Side-chain swaps in a minibinder against uridine kinase

The target was uridine kinase from Alphaproteobacteria.

Target sequence: MSLATHQANVTAVVELIKRRAQAGERMIVAIAGPPASGKTTLAEAVVERLNTVGSSGEPRRAAVLPMDGFHLDNETLQARGLLARKGAVETFDANGFCAAIRTIVEEGGAQHMPGFDRDEDRVIPNQIHIAEEAQVIVTEGNYLLLDQSPWRELRPMFTASVFVKAPIEVLRVRLLERWLDQNLSQQEAQKRVANNDLPNALHVLSRSVDADLFVEHEVHDDLVEVG

Starting binder sequence: GSTTINLKGKEIEVPDAIIRAIFFIFDMVFSEIEDDEEALEEILEYLLPYLPVLLGDDEENVEDYIEDFKDYIKENWEELKRRYREWRR

Predicted complex (target, then binder):
Amino acid sequence: MSLATHQANVTAVVELIKRRAQAGERMIVAIAGPPASGKTTLAEAVVERLNTVGSSGEPRRAAVLPMDGFHLDNETLQARGLLARKGAVETFDANGFCAAIRTIVEEGGAQHMPGFDRDEDRVIPNQIHIAEEAQVIVTEGNYLLLDQSPWRELRPMFTASVFVKAPIEVLRVRLLERWLDQNLSQQEAQKRVANNDLPNALHVLSRSVDADLFVEHEVHDDLVEVG
Amino acid sequence: GSTTINLKGKEIEVPDAIIRAIFFIFDMVFSEIEDDEEALEEILEYLLPYLPVLLGDDEENVEDYIEDFKDYIKENWEELKRRYREWRR
């Protein structure tokens, strides 16, 4: 993604947040999109912008809550025959995620939420800290706008929603690169993308409801890089 | 763009994005397998995870459609290969 496009996307999301803000009310802002669309990078940059240019002396006014920490654990996935499908909609604790969002909105205060360790491929309890003073919670994940229970229950709790669009060809290349970076052969990387990553991406693209704001993941140098 | 297919009386819209993913699978399989019958069997296995996406709100009944989906691919195999070759340029 070019720096100019990335900055424009961050600015657009921040402006949406400012338009929807109400004093004294905690906001939940959803950033959804298919895997490898750049949701995480966008969410982190939005929170960084909000915490850097905040008018208060409190740099923790915004926080990121990734959906990734709500994966079902590998033991559960194995027992259900779903380990090879990890990342698919049925491999997340959707009810647990909905409950967490509800707690953040209704109870306020500080929270600790599960995170995800990509190197260990497992959930880490209490890795994500949402400060008591946090007013804007940017949550990002593939299925946040899915028109399917229980994910559908999230929408009334979102103050604003963003969908990161990307062409399927861009997603395929980025997903292949991730597997190649983990030292899989070309053939094994293609297999993982075909069997799991692409069906997951297509699920998101076909079954998500419209967001308040669409931003585009631009095609850039990662399509031509190896490695 | 999209293509509409019929499985067991249900009209299913197949968006161009899914058609492109299918052709990626063809590329992958034909790069390793030259035997036509073996390639078909392999491709059928790769396509099964896409069936729930295609069925949309009827995805809970995916098992009812598996055989019809496989039959559709087999019956249209030569046309699918022709479209794939055109897509490759």

Every structure and binding outcome described here was computed rather than measured.

The first round made the swap F24V in helix 1 of the binder, where the phenylalanine lay against the target's R172, A194 and L198. The variant scored far below the starting design, which remained the template, the best design so far and the basis for the next swap. Valine found no lasting contact, and the binder's Y50 lost its hold on target L198. The side chain was probably too short to reach this surface.

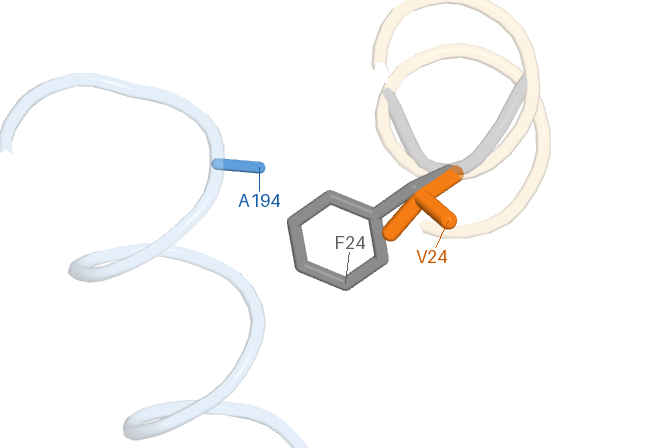
F24V near target A194, with the old binder laid onto the new pose, the old side chain gray, the new one orange and the target blue. In every panel, a dashed line is a polar contact in that particular model; the text counts only contacts that most of the models share.

The next swap, F24W, replaced the same ring against target R172, A194 and L198 with tryptophan. This design was predicted to bind more tightly and became the template. The indole kept those partners and added the target's Q190 and V193, while binder A21 settled against target L198. A broader ring presumably covered more nonpolar surface, including the methylene groups of arginine and glutamine.

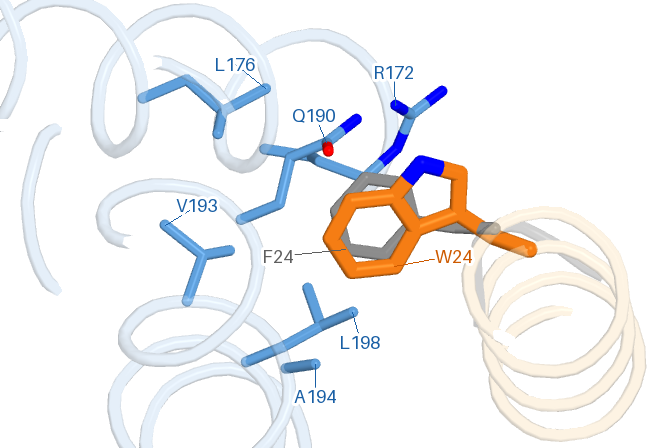
F24W among target R172, L176, Q190, V193, A194 and L198.

W24E then put an acid where the indole had spanned target R172, Q190, V193, A194 and L198. The predicted effect was negative. Glutamate formed a salt bridge with R172 but gave up the rest of the patch. The ion pair apparently could not replace the ring's packing, even with new contacts elsewhere from binder P49 to target R85 and binder E59 to target H203.

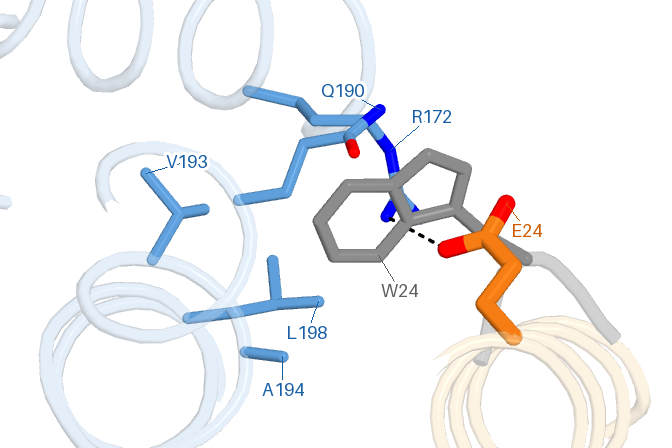
W24E with target R172, Q190, V193, A194 and L198.

In the binder's helix 2, Y46R replaced a tyrosine resting on target K191, A194 and N195. The variant was expected to be a much weaker binder. It could not be placed reliably on the target, so there were no new contacts to interpret. Repulsion between arginine and K191 was one possible cause.

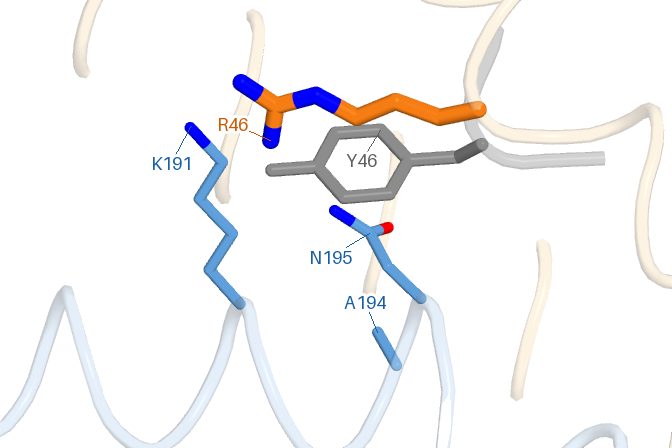
Y46R beside target K191, A194 and N195.

Back in helix 1, I25W enlarged a binder residue that only grazed target A194. It scored far below the template. The new ring reached target A194 and N195, but its neighbour W24 left target Q190 and V193 for E169, and binder A21 came off target L198. The added bulk may have disturbed how the helix sat.

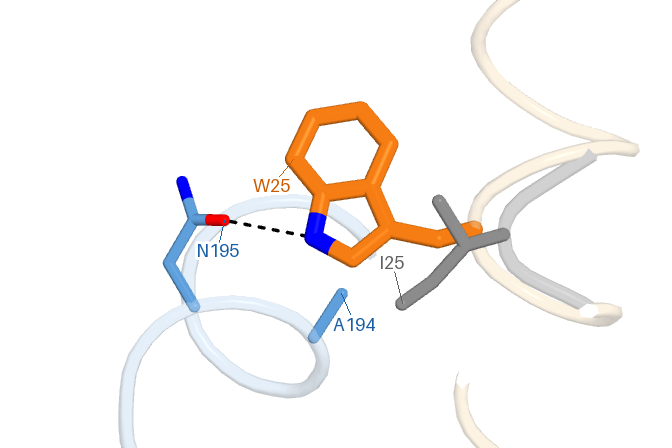
I25W next to target A194 and N195.

W24I tried a branched aliphatic side chain in place of the indole covering target R172, Q190, V193, A194 and L198. This design was predicted to bind much more weakly. Isoleucine touched only R172, and binder A21 again lost target L198. Taken with valine and glutamate, this suggested that the position needed the reach and flat face of a large ring, beyond mere hydrophobicity.

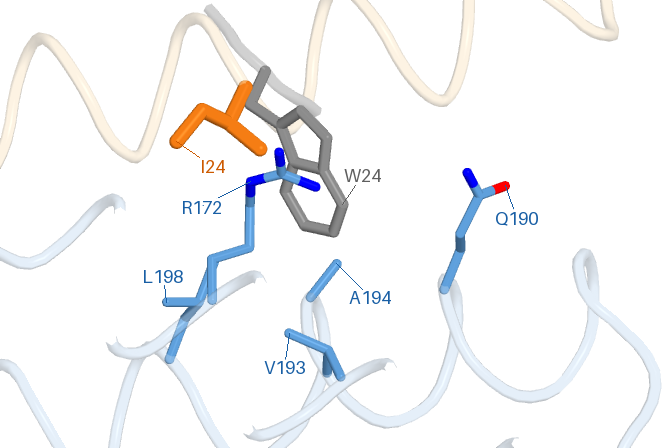
W24I facing target R172, Q190, V193, A194 and L198.

One turn along helix 1, M28V replaced a methionine that leaned on target Q190 and A194. The result was inferior by the score. Valine only brushed Q190, probably because it lacked the length to cross the gap.

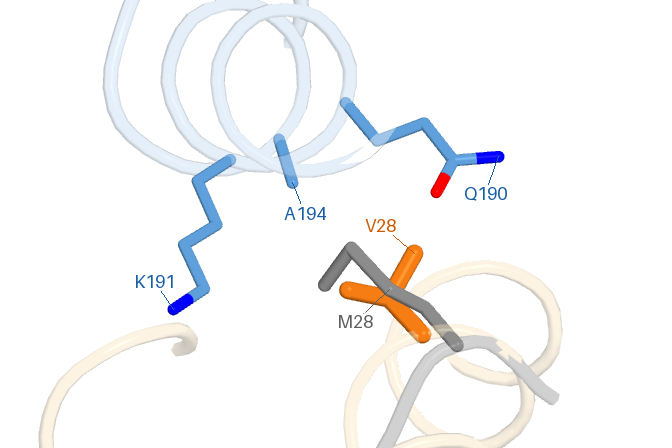
M28V with target Q190, K191 and A194.

M28N exchanged that same methionine, lying on target Q190 and A194, for a small amide. Its predicted effect was negative too. Asparagine held on to Q190 but not A194, and binder W24 slipped from target Q190, V193 and A194 toward E169. Both results at position 28 pointed to a preference for a long, flexible, nonpolar side chain.

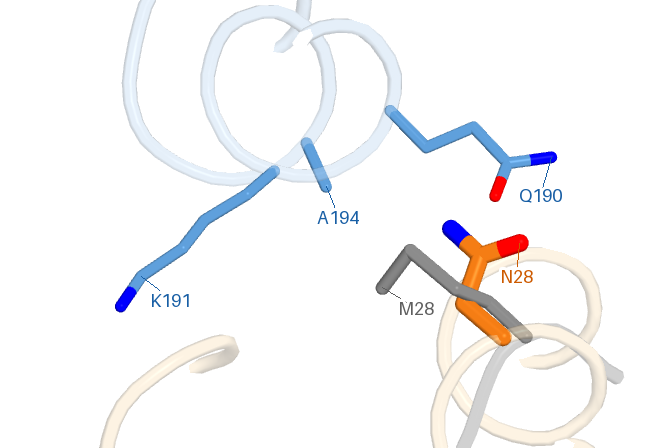
M28N opposite target Q190, K191 and A194.

The following round made Y46T, shortening the binder side chain that met target K191, A194 and N195. The variant was expected to be a stronger binder and became the template, carrying W24 with it. Threonine touched only A194, while binder E42 gained a salt bridge to K191. Binder W24 traded target Q190 and V193 for I168 and E169, and binder A21 lost target L198. A small, neutral residue may have left K191 free to pair with E42, as a long, positive arginine might not, though the shifts in helix 1 could also have mattered.

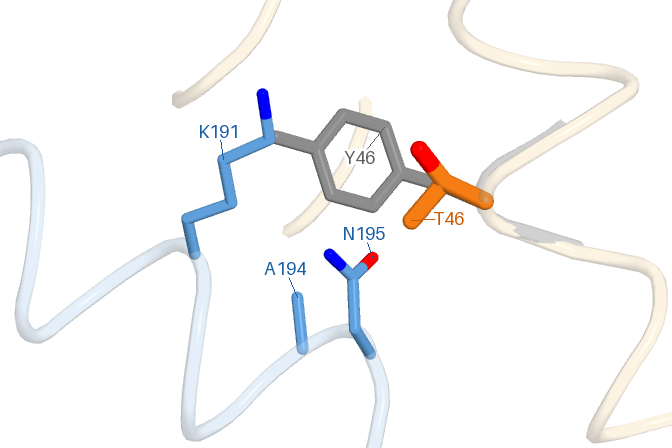
Y46T alongside target K191, A194 and N195.

I18H changed an isoleucine in the binder's helix 1 that sat against target L202. It scored below the new template. Histidine still touched L202, but the bridge from binder E42 to target K191 disappeared, as did the contact of binder W24 with target I168. A polar ring was plausibly a poorer partner for leucine.

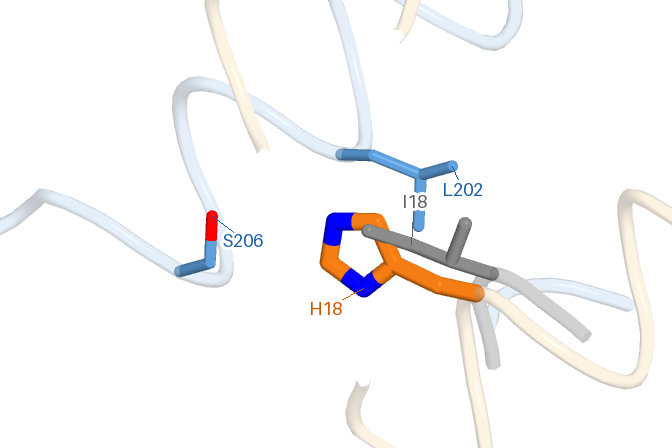
I18H near target L202 and S206.

In a binder loop, D57W replaced an aspartate that made only glancing contact with target Q148. The predicted effect was strongly negative. No dependable binding position emerged, so contacts could not explain the result. The loop may simply have been unable to accommodate a large hydrophobic ring.

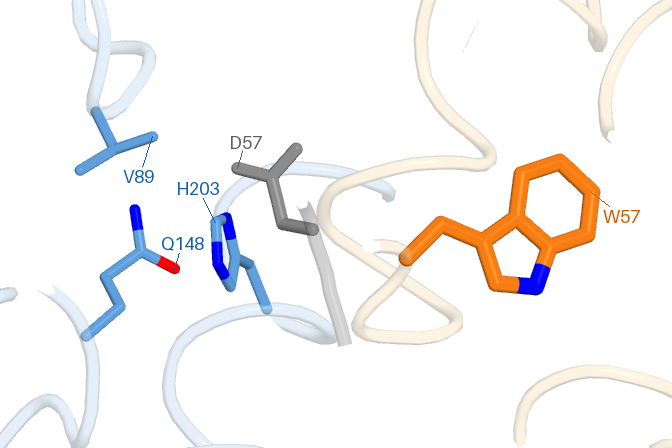
D57W laid onto the earlier design's pose, with target V89, Q148 and H203.

P49Y put tyrosine in place of the binder's helix 2 proline, which rested on target P199. The design was far inferior by the score. Its placement on the target was also uncertain, leaving crowding by the larger ring as no more than a guess.

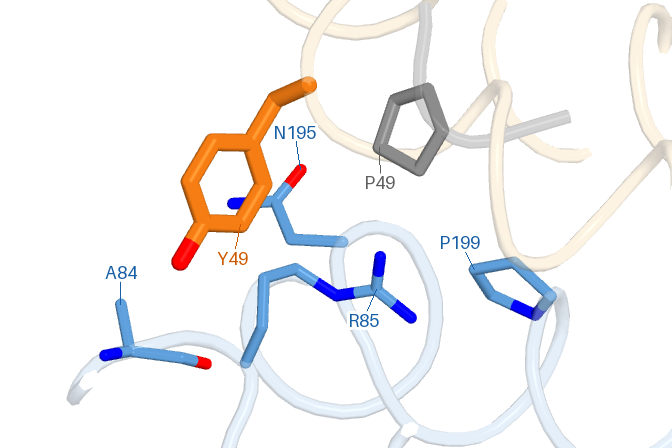
P49Y superimposed on the earlier design's pose, with target A84, R85, N195 and P199.

Y50F removed the hydroxyl from a helix 2 tyrosine that hydrogen bonded to the backbone of target A194 and nestled against L198, P199 and L202. The variant was predicted to bind far more weakly. Phenylalanine preserved the ring's packing, and binder I25 even gained contact with A194, but the hydrogen bond was gone. That bond probably fixed the ring in place and satisfied a backbone polar group within the interface.

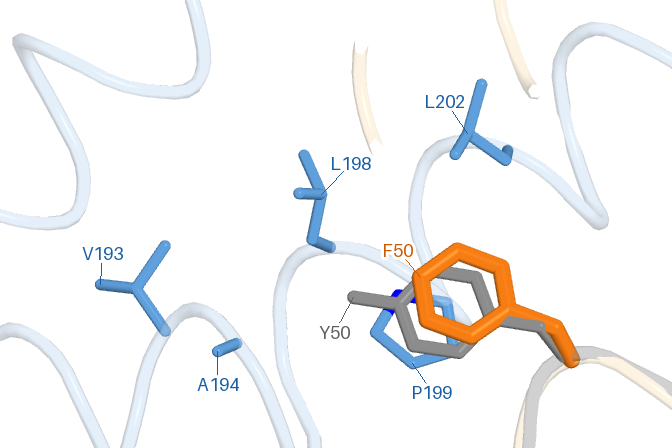
Y50F among target V193, A194, L198, P199 and L202.

P49S returned to the binder proline on target P199, this time with a small polar residue. It scored far below the template. Serine kept that contact and added a hydrogen bond to the backbone of target N195, and binder E59 bonded to target Q148. However, binder R20 lost its salt bridge to target E169, and binder M28 lost a contact with target K191. Since large and small replacements both fared badly, proline's constraint on the backbone may have been what mattered.

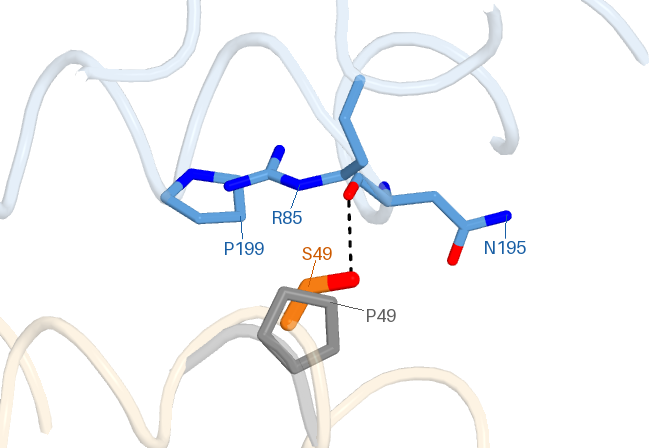
P49S beside target R85, N195 and P199.

Further along helix 2, V53A trimmed a valine that touched target L202 and H203 and hydrogen bonded through its backbone to target R207. Predicted binding was essentially unchanged, and the template kept valine. Alanine retained L202 and the backbone bond but lost H203. Binder W24 moved from target I168 and E169 back to Q190 and V193, binder A21 regained target L198, and the bridge from binder E42 to target K191 broke. The gains and losses may have cancelled.

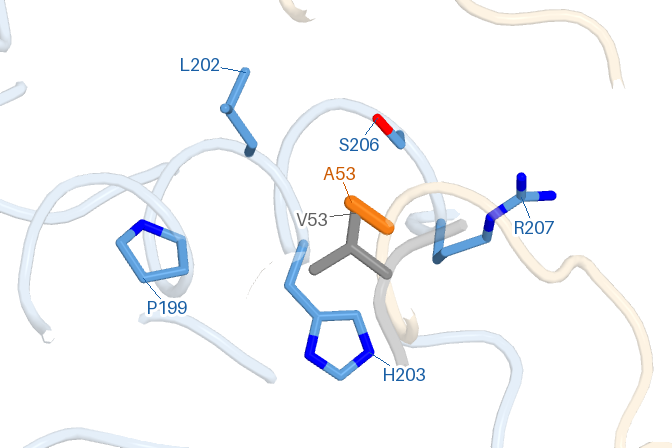
V53A with target P199, L202, H203, S206 and R207.

A21T enlarged an alanine in the binder's helix 1 that scarcely reached target L198 and L202. The variant was superior by the score and became the template. Threonine lay against both leucines, probably filling a small gap with its methyl group. Binder W24 gained target Q190 and A194 while leaving I168 and E169, binder I25 met A194, and binder M28 lost target K191, so some benefit may have come from the helix resettling.

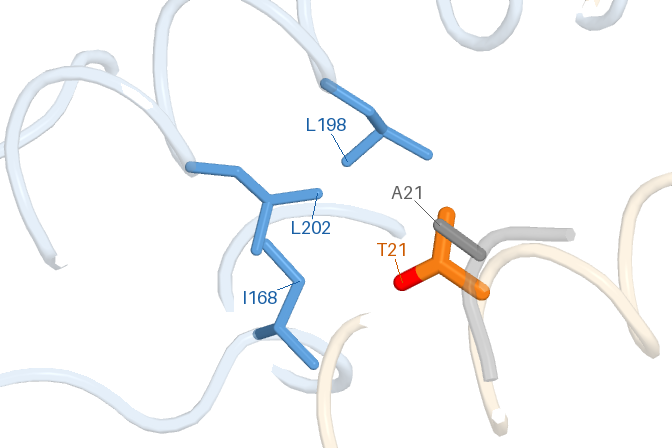
A21T facing target I168, L198 and L202.

E32R reversed the charge of a binder residue in helix 1 that lay against target Q187. It scored about level with the template and was not kept. Arginine made the same contact, suggesting that charge mattered little beside this neutral glutamine.

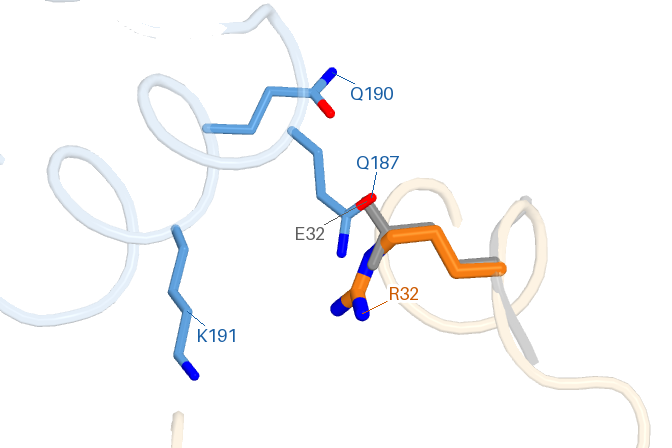
E32R near target Q187, Q190 and K191.

The best design overall carried F24W, Y46T and A21T. It was predicted to bind much more tightly than the starting design, and its interface was modelled with confidence.

Final binder sequence: GSTTINLKGKEIEVPDAIIRTIFWIFDMVFSEIEDDEEALEEILETLLPYLPVLLGDDEENVEDYIEDFKDYIKENWEELKRRYREWRR

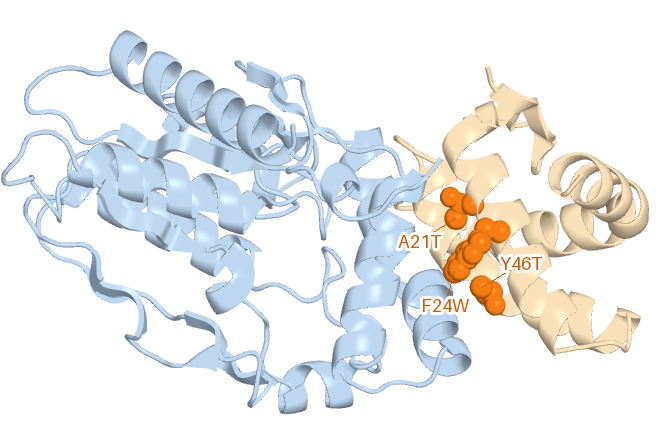
The whole final complex, with the target pale blue, the binder pale orange and side chains that differ from the start as orange spheres.

The predictions favored a binder that covered the target's helical surface around A194, L198, P199 and L202 and reached across to R172. On the binder, that meant a broad aromatic at 24, best of all tryptophan, and tyrosine at 50 with its hydroxyl on the target's A194 backbone. In support they favored proline at 49, a long nonpolar residue at 28, an aliphatic one at 18, and compact threonines at 21 and 46. The final model also had salt bridges from binder R20 to target E169 and from binder E59 to target R207, and a backbone hydrogen bond from binder G56 to R207, though none was tested directly. Binder positions 32 and 53 tolerated the swaps tried.

The predictions disfavored shrinking binder residues 24 or 28, removing the hydroxyl at 50, replacing the proline at 49, or introducing histidine at 18, arginine at 46 or tryptophan at 25 or 57. A new salt bridge or hydrogen bond did not by itself ensure tighter predicted binding when established contacts were lost along the way.